# Side-chain swaps in a minibinder against a Rothia endonuclease domain-containing protein

The target was an endonuclease domain-containing protein from Rothia.

Target sequence: MTSPLQTTIDCARTLPIIDALCIADYFLHCRLVDYEVLAQHLRELSGRGVCTAREVARLMSMKAESPLETVARYWILTWGLVLPVEQVHLWVGGRTLRPDFLWEKERVILEVDGKVKYAGTFGEAAEDVVQNERRRQHELESMGYTVVRALWEDIVVHPERLRAKLARAGICEGPRRRM

Starting binder sequence: MESEEEEELEEIIRALKAVRDKVRRMAEEADEDDPEKLEAYEGILDYLEELIEDKEERLEELRQ

Computed backbone of the complex, before any changes:
Amino acid sequence: MTSPLQTTIDCARTLPIIDALCIADYFLHCRLVDYEVLAQHLRELSGRGVCTAREVARLMSMKAESPLETVARYWILTWGLVLPVEQVHLWVGGRTLRPDFLWEKERVILEVDGKVKYAGTFGEAAEDVVQNERRRQHELESMGYTVVRALWEDIVVHPERLRAKLARAGICEGPRRRM
Amino acid sequence: MESEEEEELEEIIRALKAVRDKVRRMAEEADEDDPEKLEAYEGILDYLEELIEDKEERLEELRQ
């Protein structure tokens, strides 16, 4: 009955914050768990794992579509960087593009590349995937955006690389609130 | 010897596998009339398998 809810709660009590957050985000995104119900339960916990559970409640989001997006968001928040919006549609010449992270004022887009294992759909070569990504990037750049690309290593293994890439594009610490 | 990091990682892998087993059971028991829910459980299982594999690769590196 509340097995998805209880599973999410159990993860928040027992796993490191990043892993717990990845699971919570995905359960929320898939609508297997209600956001407000989960938040209430996490905030009311006591005992082992309560600190992590409260942090999950503070940081969780329904918008992350992959663990890599969750990890990137975790670092952006933890570093206190100017906040992006996620999963916003941009209209470009009769088609819709959806960057992973968008800083509209700064004209910066962050794309996270954790989907390489899915790059070759059946019948499609890796070269075609690379060419499509280049076209996408050129389209965004033609609109005045700086496109930052971050790989699994830049986010999971060496997050300081993600921070450096964002800083070079003009995304730094700031008091900026959600607008 | 080896170490706090290896032991901690083993505990995390064990916990992730337990979660995967719970989700797998939920998927098996899910209402077949809700294909979006079944697809969501399969997506979570795929995610968990990826996460477990990553942790297991790291563990193997530490043991070398």

Every structure and verdict here comes from prediction, and no affinity was measured.

## Tyrosine 47 to aspartate

With aspartate replacing tyrosine 47 in the binder's second helix, predicted binding was weaker than for the incumbent, the best design so far. The tyrosine had packed against the target's Cys22, Ile23 and Pro67, whereas the variant could not be placed reliably. A short, charged side chain probably suited this nonpolar patch poorly.

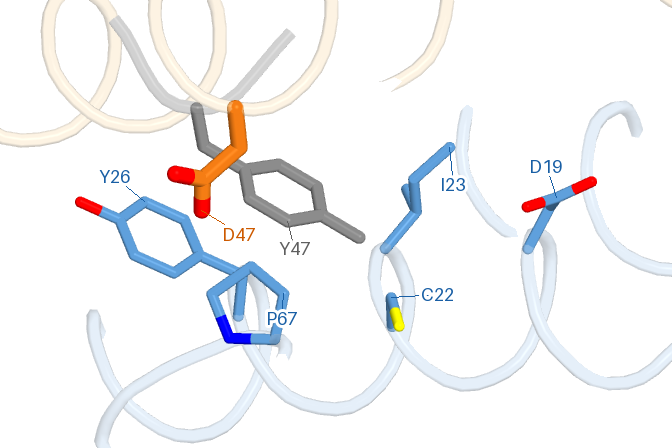
Tyrosine 47 (gray) to aspartate (orange), with target residues Asp19, Cys22, Ile23, Tyr26 and Pro67 in blue. Throughout, dashed lines are the polar contacts of just the one model drawn; some don't hold up in repeat predictions, and the text doesn't count them.

## Methionine 26 to threonine

The variant with threonine for methionine 26, in the first helix, was predicted to bind worse than the incumbent. Methionine had rested on the target's Ser3 and Pro4, and the swap left the binding mode uncertain. Threonine may have lacked the nonpolar reach to cover them.

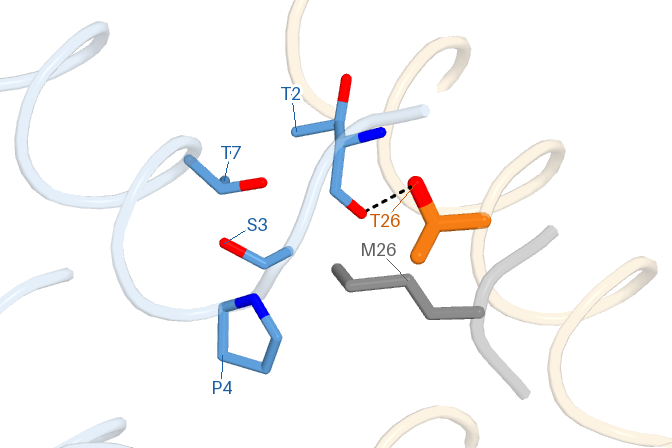
Methionine 26 to threonine, beside the target's Thr2, Ser3, Pro4 and Thr7.

## Isoleucine 44 to glutamate

The binder bearing isoleucine 44 to glutamate fell far short of the incumbent in predicted binding. From the second helix, isoleucine had nestled against the target's Tyr26, Phe27 and Leu32. No dependable arrangement emerged with glutamate, plausibly because burying a carboxylate among hydrophobic groups sacrifices its hydration with nothing in return.

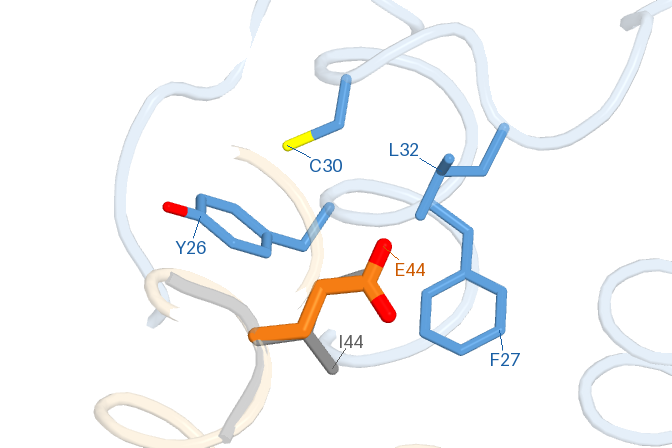
Isoleucine 44 to glutamate, overlaid on the incumbent's pose near the target's Tyr26, Phe27, Cys30 and Leu32.

## Methionine 26 to arginine

Swapping methionine 26 to arginine sent predicted affinity down. As with threonine, a defined contact with the target's Ser3 and Pro4 gave way to an uncertain complex. Arginine is long, so reach alone seemed insufficient, and the site probably favored methionine's nonpolar character.

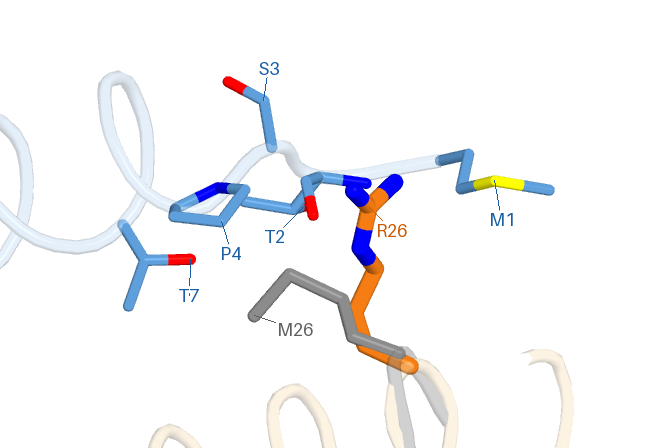
Methionine 26 to arginine, near the target's Met1, Thr2, Ser3, Pro4 and Thr7.

## Glutamate 2 to lysine

Changing glutamate 2 to lysine brought no appreciable gain or loss of predicted affinity, and the incumbent stayed. Neither residue, at the start of the first helix, held a steady contact with the target, which probably made the charge reversal unimportant.

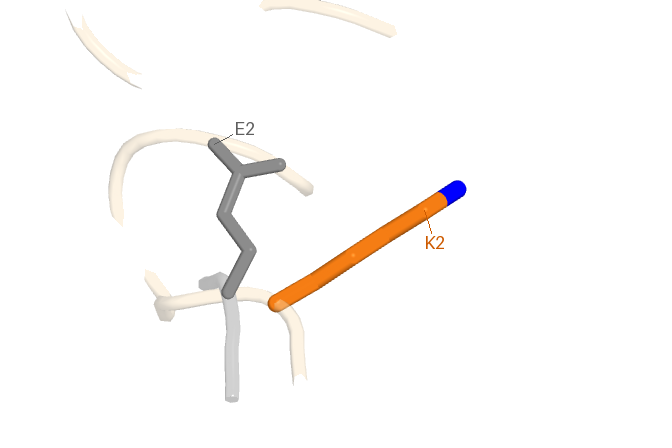
Glutamate 2 to lysine, with no target residue close enough to draw.

## Valine 19 to tyrosine

After the swap of valine 19 to tyrosine, predicted affinity was lower. Valine had packed from the first helix onto the target's Cys11, while the variant found no convincing placement. The large ring may have crowded a space suited to a compact side chain.

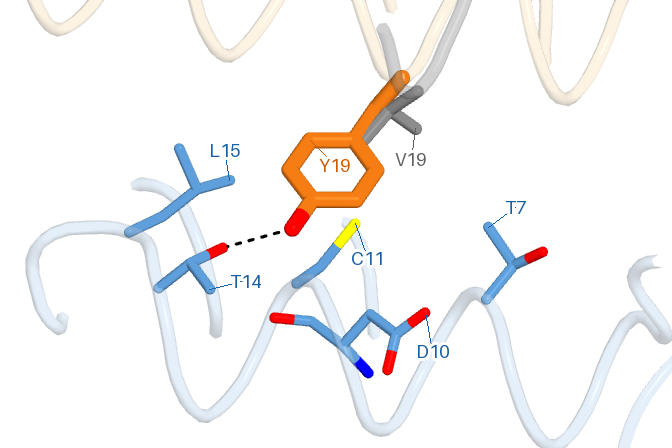
Valine 19 to tyrosine, facing the target's Thr7, Asp10, Cys11, Thr14 and Leu15.

## Leucine 48 to alanine

With leucine 48 shortened to alanine, modelled binding was weaker than the incumbent's. This second-helix leucine had leaned on the target's Ile23, and without it the docking became doubtful. A methyl group was probably too small to preserve that hydrophobic contact.

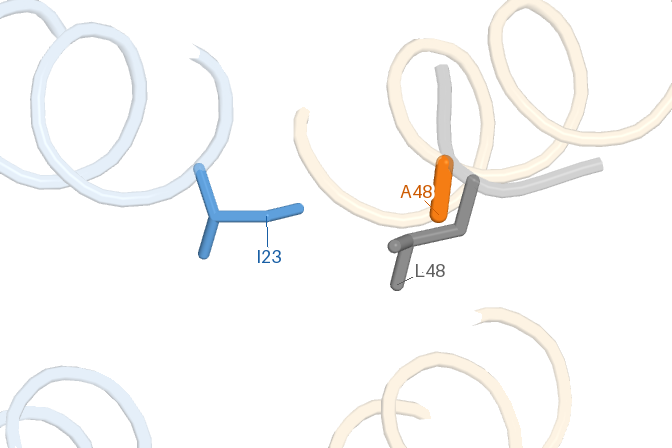
Leucine 48 to alanine, opposite the target's Ile23.

## Isoleucine 12 to methionine

The isoleucine 12 to methionine variant was judged a poorer binder in prediction. Isoleucine, in the first helix, had lain against the target's Pro16, but the variant's position was unresolved. Both side chains are nonpolar, so branching or rigidity may have mattered, although the contacts did not establish this.

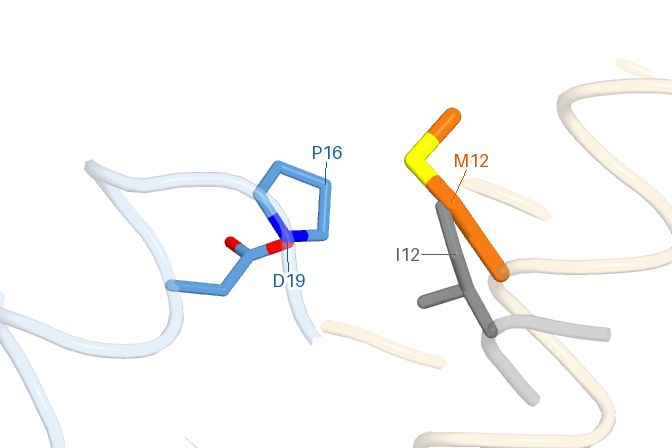
Isoleucine 12 to methionine, near the target's Pro16 and Asp19.

## Alanine 15 to lysine

The binder bearing alanine 15 to lysine outperformed the incumbent in predicted binding and took its place. Alanine, in the first helix, had only grazed the target's Leu15. Lysine packed against the target's Thr14 and Leu15 and hydrogen-bonded to the Thr14 backbone. The gain likely drew on both parts of lysine: a hydrocarbon stem for packing and an amino tip that can donate to a carbonyl.

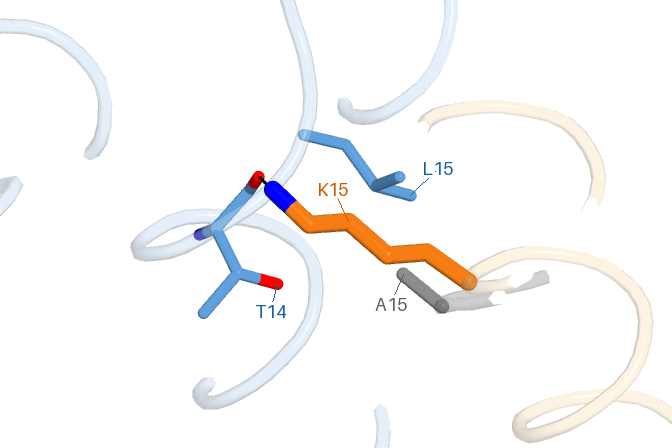
Alanine 15 to lysine, alongside the target's Thr14 and Leu15.

## Lysine 22 to leucine

Swapping lysine 22 to leucine moved predicted affinity below that of the new incumbent. This first-helix lysine had formed a salt bridge with the target's Asp10, whereas leucine merely brushed the target's Thr2. Removing a positive charge near an acidic residue was a plausible cause.

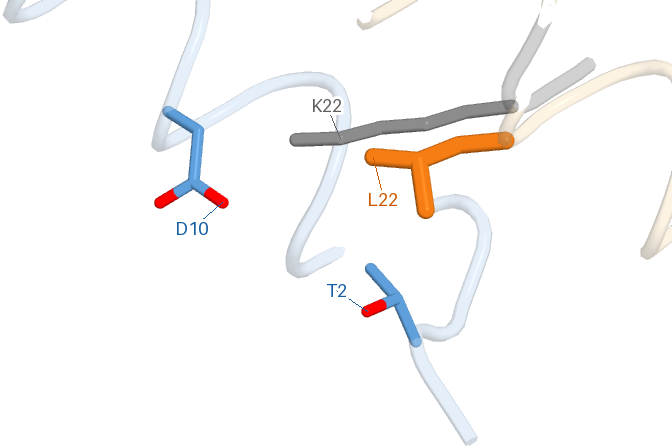
Lysine 22 to leucine, with the target's Thr2 and Asp10.

## Tyrosine 47 to leucine

Changing tyrosine 47 to leucine produced a large gain in predicted affinity, and this variant, which retained Lys15, became the incumbent. In the preceding incumbent, tyrosine had hydrogen-bonded to the backbone of the target's Cys22 and packed against that residue, Tyr26, Ser66 and Pro67.

Leucine gave up the hydrogen bond and Ser66, kept the other packing and added the target's Ile23, which the binder's Leu51 now also reached. A smaller hydrophobic side chain may have let the second helix seat more snugly. Given the earlier loss with aspartate, smaller size apparently helped only when the side chain was nonpolar.

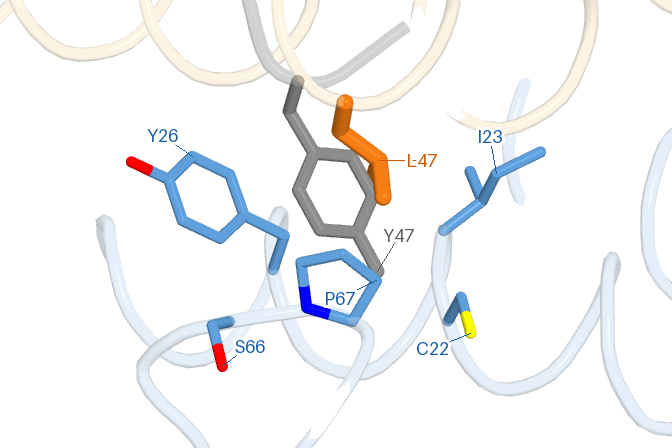
Tyrosine 47 to leucine, among the target's Cys22, Ile23, Tyr26, Ser66 and Pro67.

## Lysine 37 to alanine

After the swap of lysine 37 to alanine, predicted affinity was about the same, and the swap was not kept. Lysine had packed from the second helix onto the target's Leu32, while alanine had no lasting partner. Elsewhere, the binder's Leu51 gained contact with the target's Cys22, and the binder's Asp54 lost the target's Trp152. These changes were either minor or offsetting.

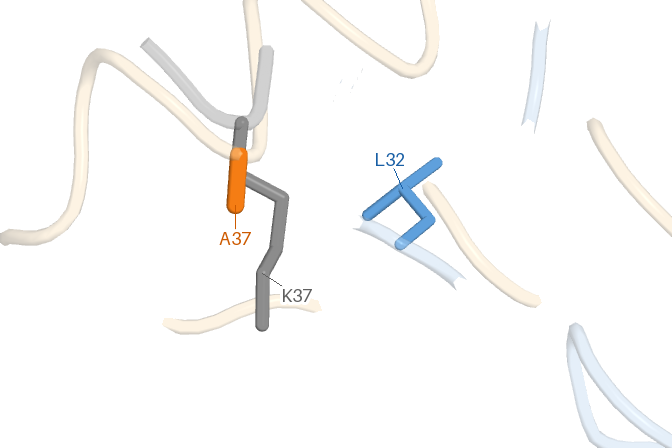
Lysine 37 to alanine, next to the target's Leu32.

## Aspartate 54 to phenylalanine

With phenylalanine replacing aspartate 54 in the second helix, predicted binding roughly matched the incumbent's, so aspartate stayed. Aspartate had touched the target's Trp152, and the ring extended that contact to Val156 and Val157. The pairing looked chemically apt, but broader packing brought no evident advantage.

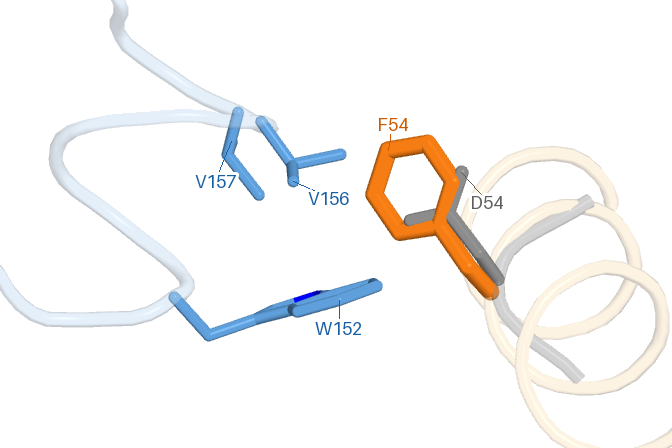
Aspartate 54 to phenylalanine, by the target's Trp152, Val156 and Val157.

## Lysine 22 to methionine

The lysine 22 to methionine variant was predicted to bind far worse than the incumbent. By now lysine only skimmed the target's Thr7 and Asp10, and methionine made just glancing contact with the target's Met1. Such faint contacts did not explain so large a loss. Both leucine and methionine removed the charge, however, suggesting that attraction to the target's Asp10 mattered even without a steady salt bridge.

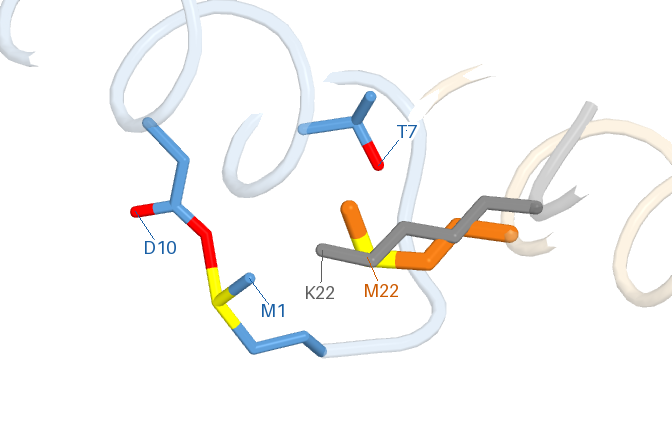
Lysine 22 to methionine, near the target's Met1, Thr7 and Asp10.

## Aspartate 46 to glutamate

The binder bearing aspartate 46 to glutamate performed like the incumbent in prediction and was not carried forward. Neither acid at this second-helix position engaged the target consistently. The binder's Lys22 picked up packing against the target's Thr2, without apparent benefit.

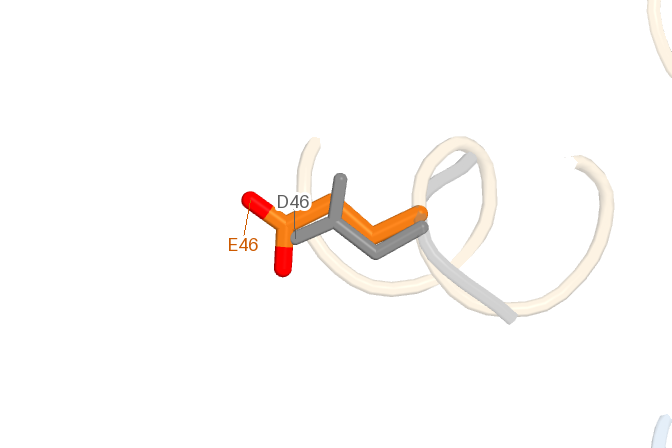
Aspartate 46 to glutamate, with no target residue within drawing range.

## Glutamate 49 to asparagine

Swapping glutamate 49 to asparagine left predicted affinity essentially level, and the incumbent remained. This second-helix position had no stable target partner before or after, which probably explained its tolerance. The binder's Lys22 again gained contact with the target's Thr2.

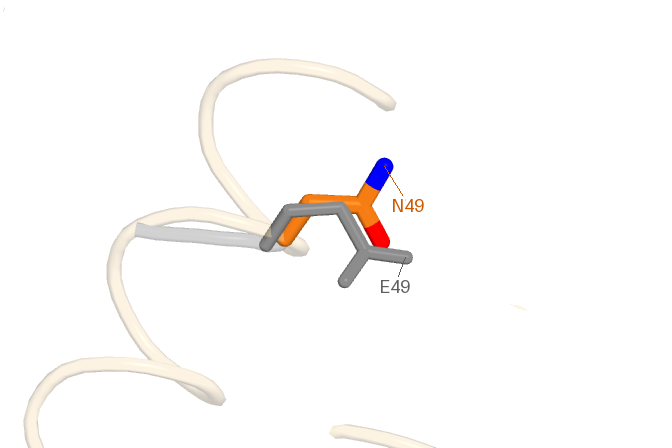
Glutamate 49 to asparagine, with no target residue near enough to show.

## The final design

The best design carried alanine 15 to lysine and tyrosine 47 to leucine. It was predicted to bind far better than the starting binder, through a confidently modelled interface.

Final binder sequence: MESEEEEELEEIIRKLKAVRDKVRRMAEEADEDDPEKLEAYEGILDLLEELIEDKEERLEELRQ

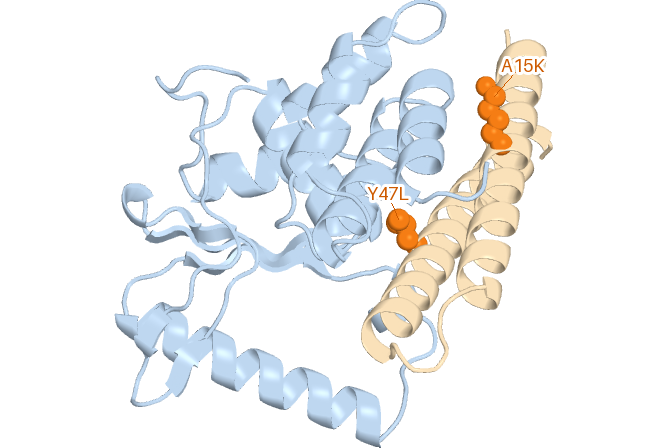
The final complex, with the target pale blue, the binder pale orange and the changed side chains as orange spheres.

## What the target asked of a binder

The predictions favored hydrophobic side chains along the second helix: Ile44 against the target's Tyr26 and Phe27, Leu47 against its Cys22, Ile23, Tyr26 and Pro67, and Leu48 against its Ile23. On the first helix, they favored branched Ile12 at the target's Pro16, compact Val19 at its Cys11, and long, nonpolar Met26 along its N-terminal segment. Lysine was preferred at binder position 15, reaching the target's Thr14 backbone, and at 22, near the target's Asp10.

The final model also showed salt bridges from the binder's Lys55 and Glu57 to the target's Asp19 and Lys115, respectively, though no swap tested them. Binder positions 2, 37, 46, 49 and 54 tolerated the replacements tried.

The predictions argued against acids at binder positions 44 and 47, threonine or arginine at 26, a bulky ring at 19, methionine at 12, truncation at 48, and nonpolar replacements for Lys22.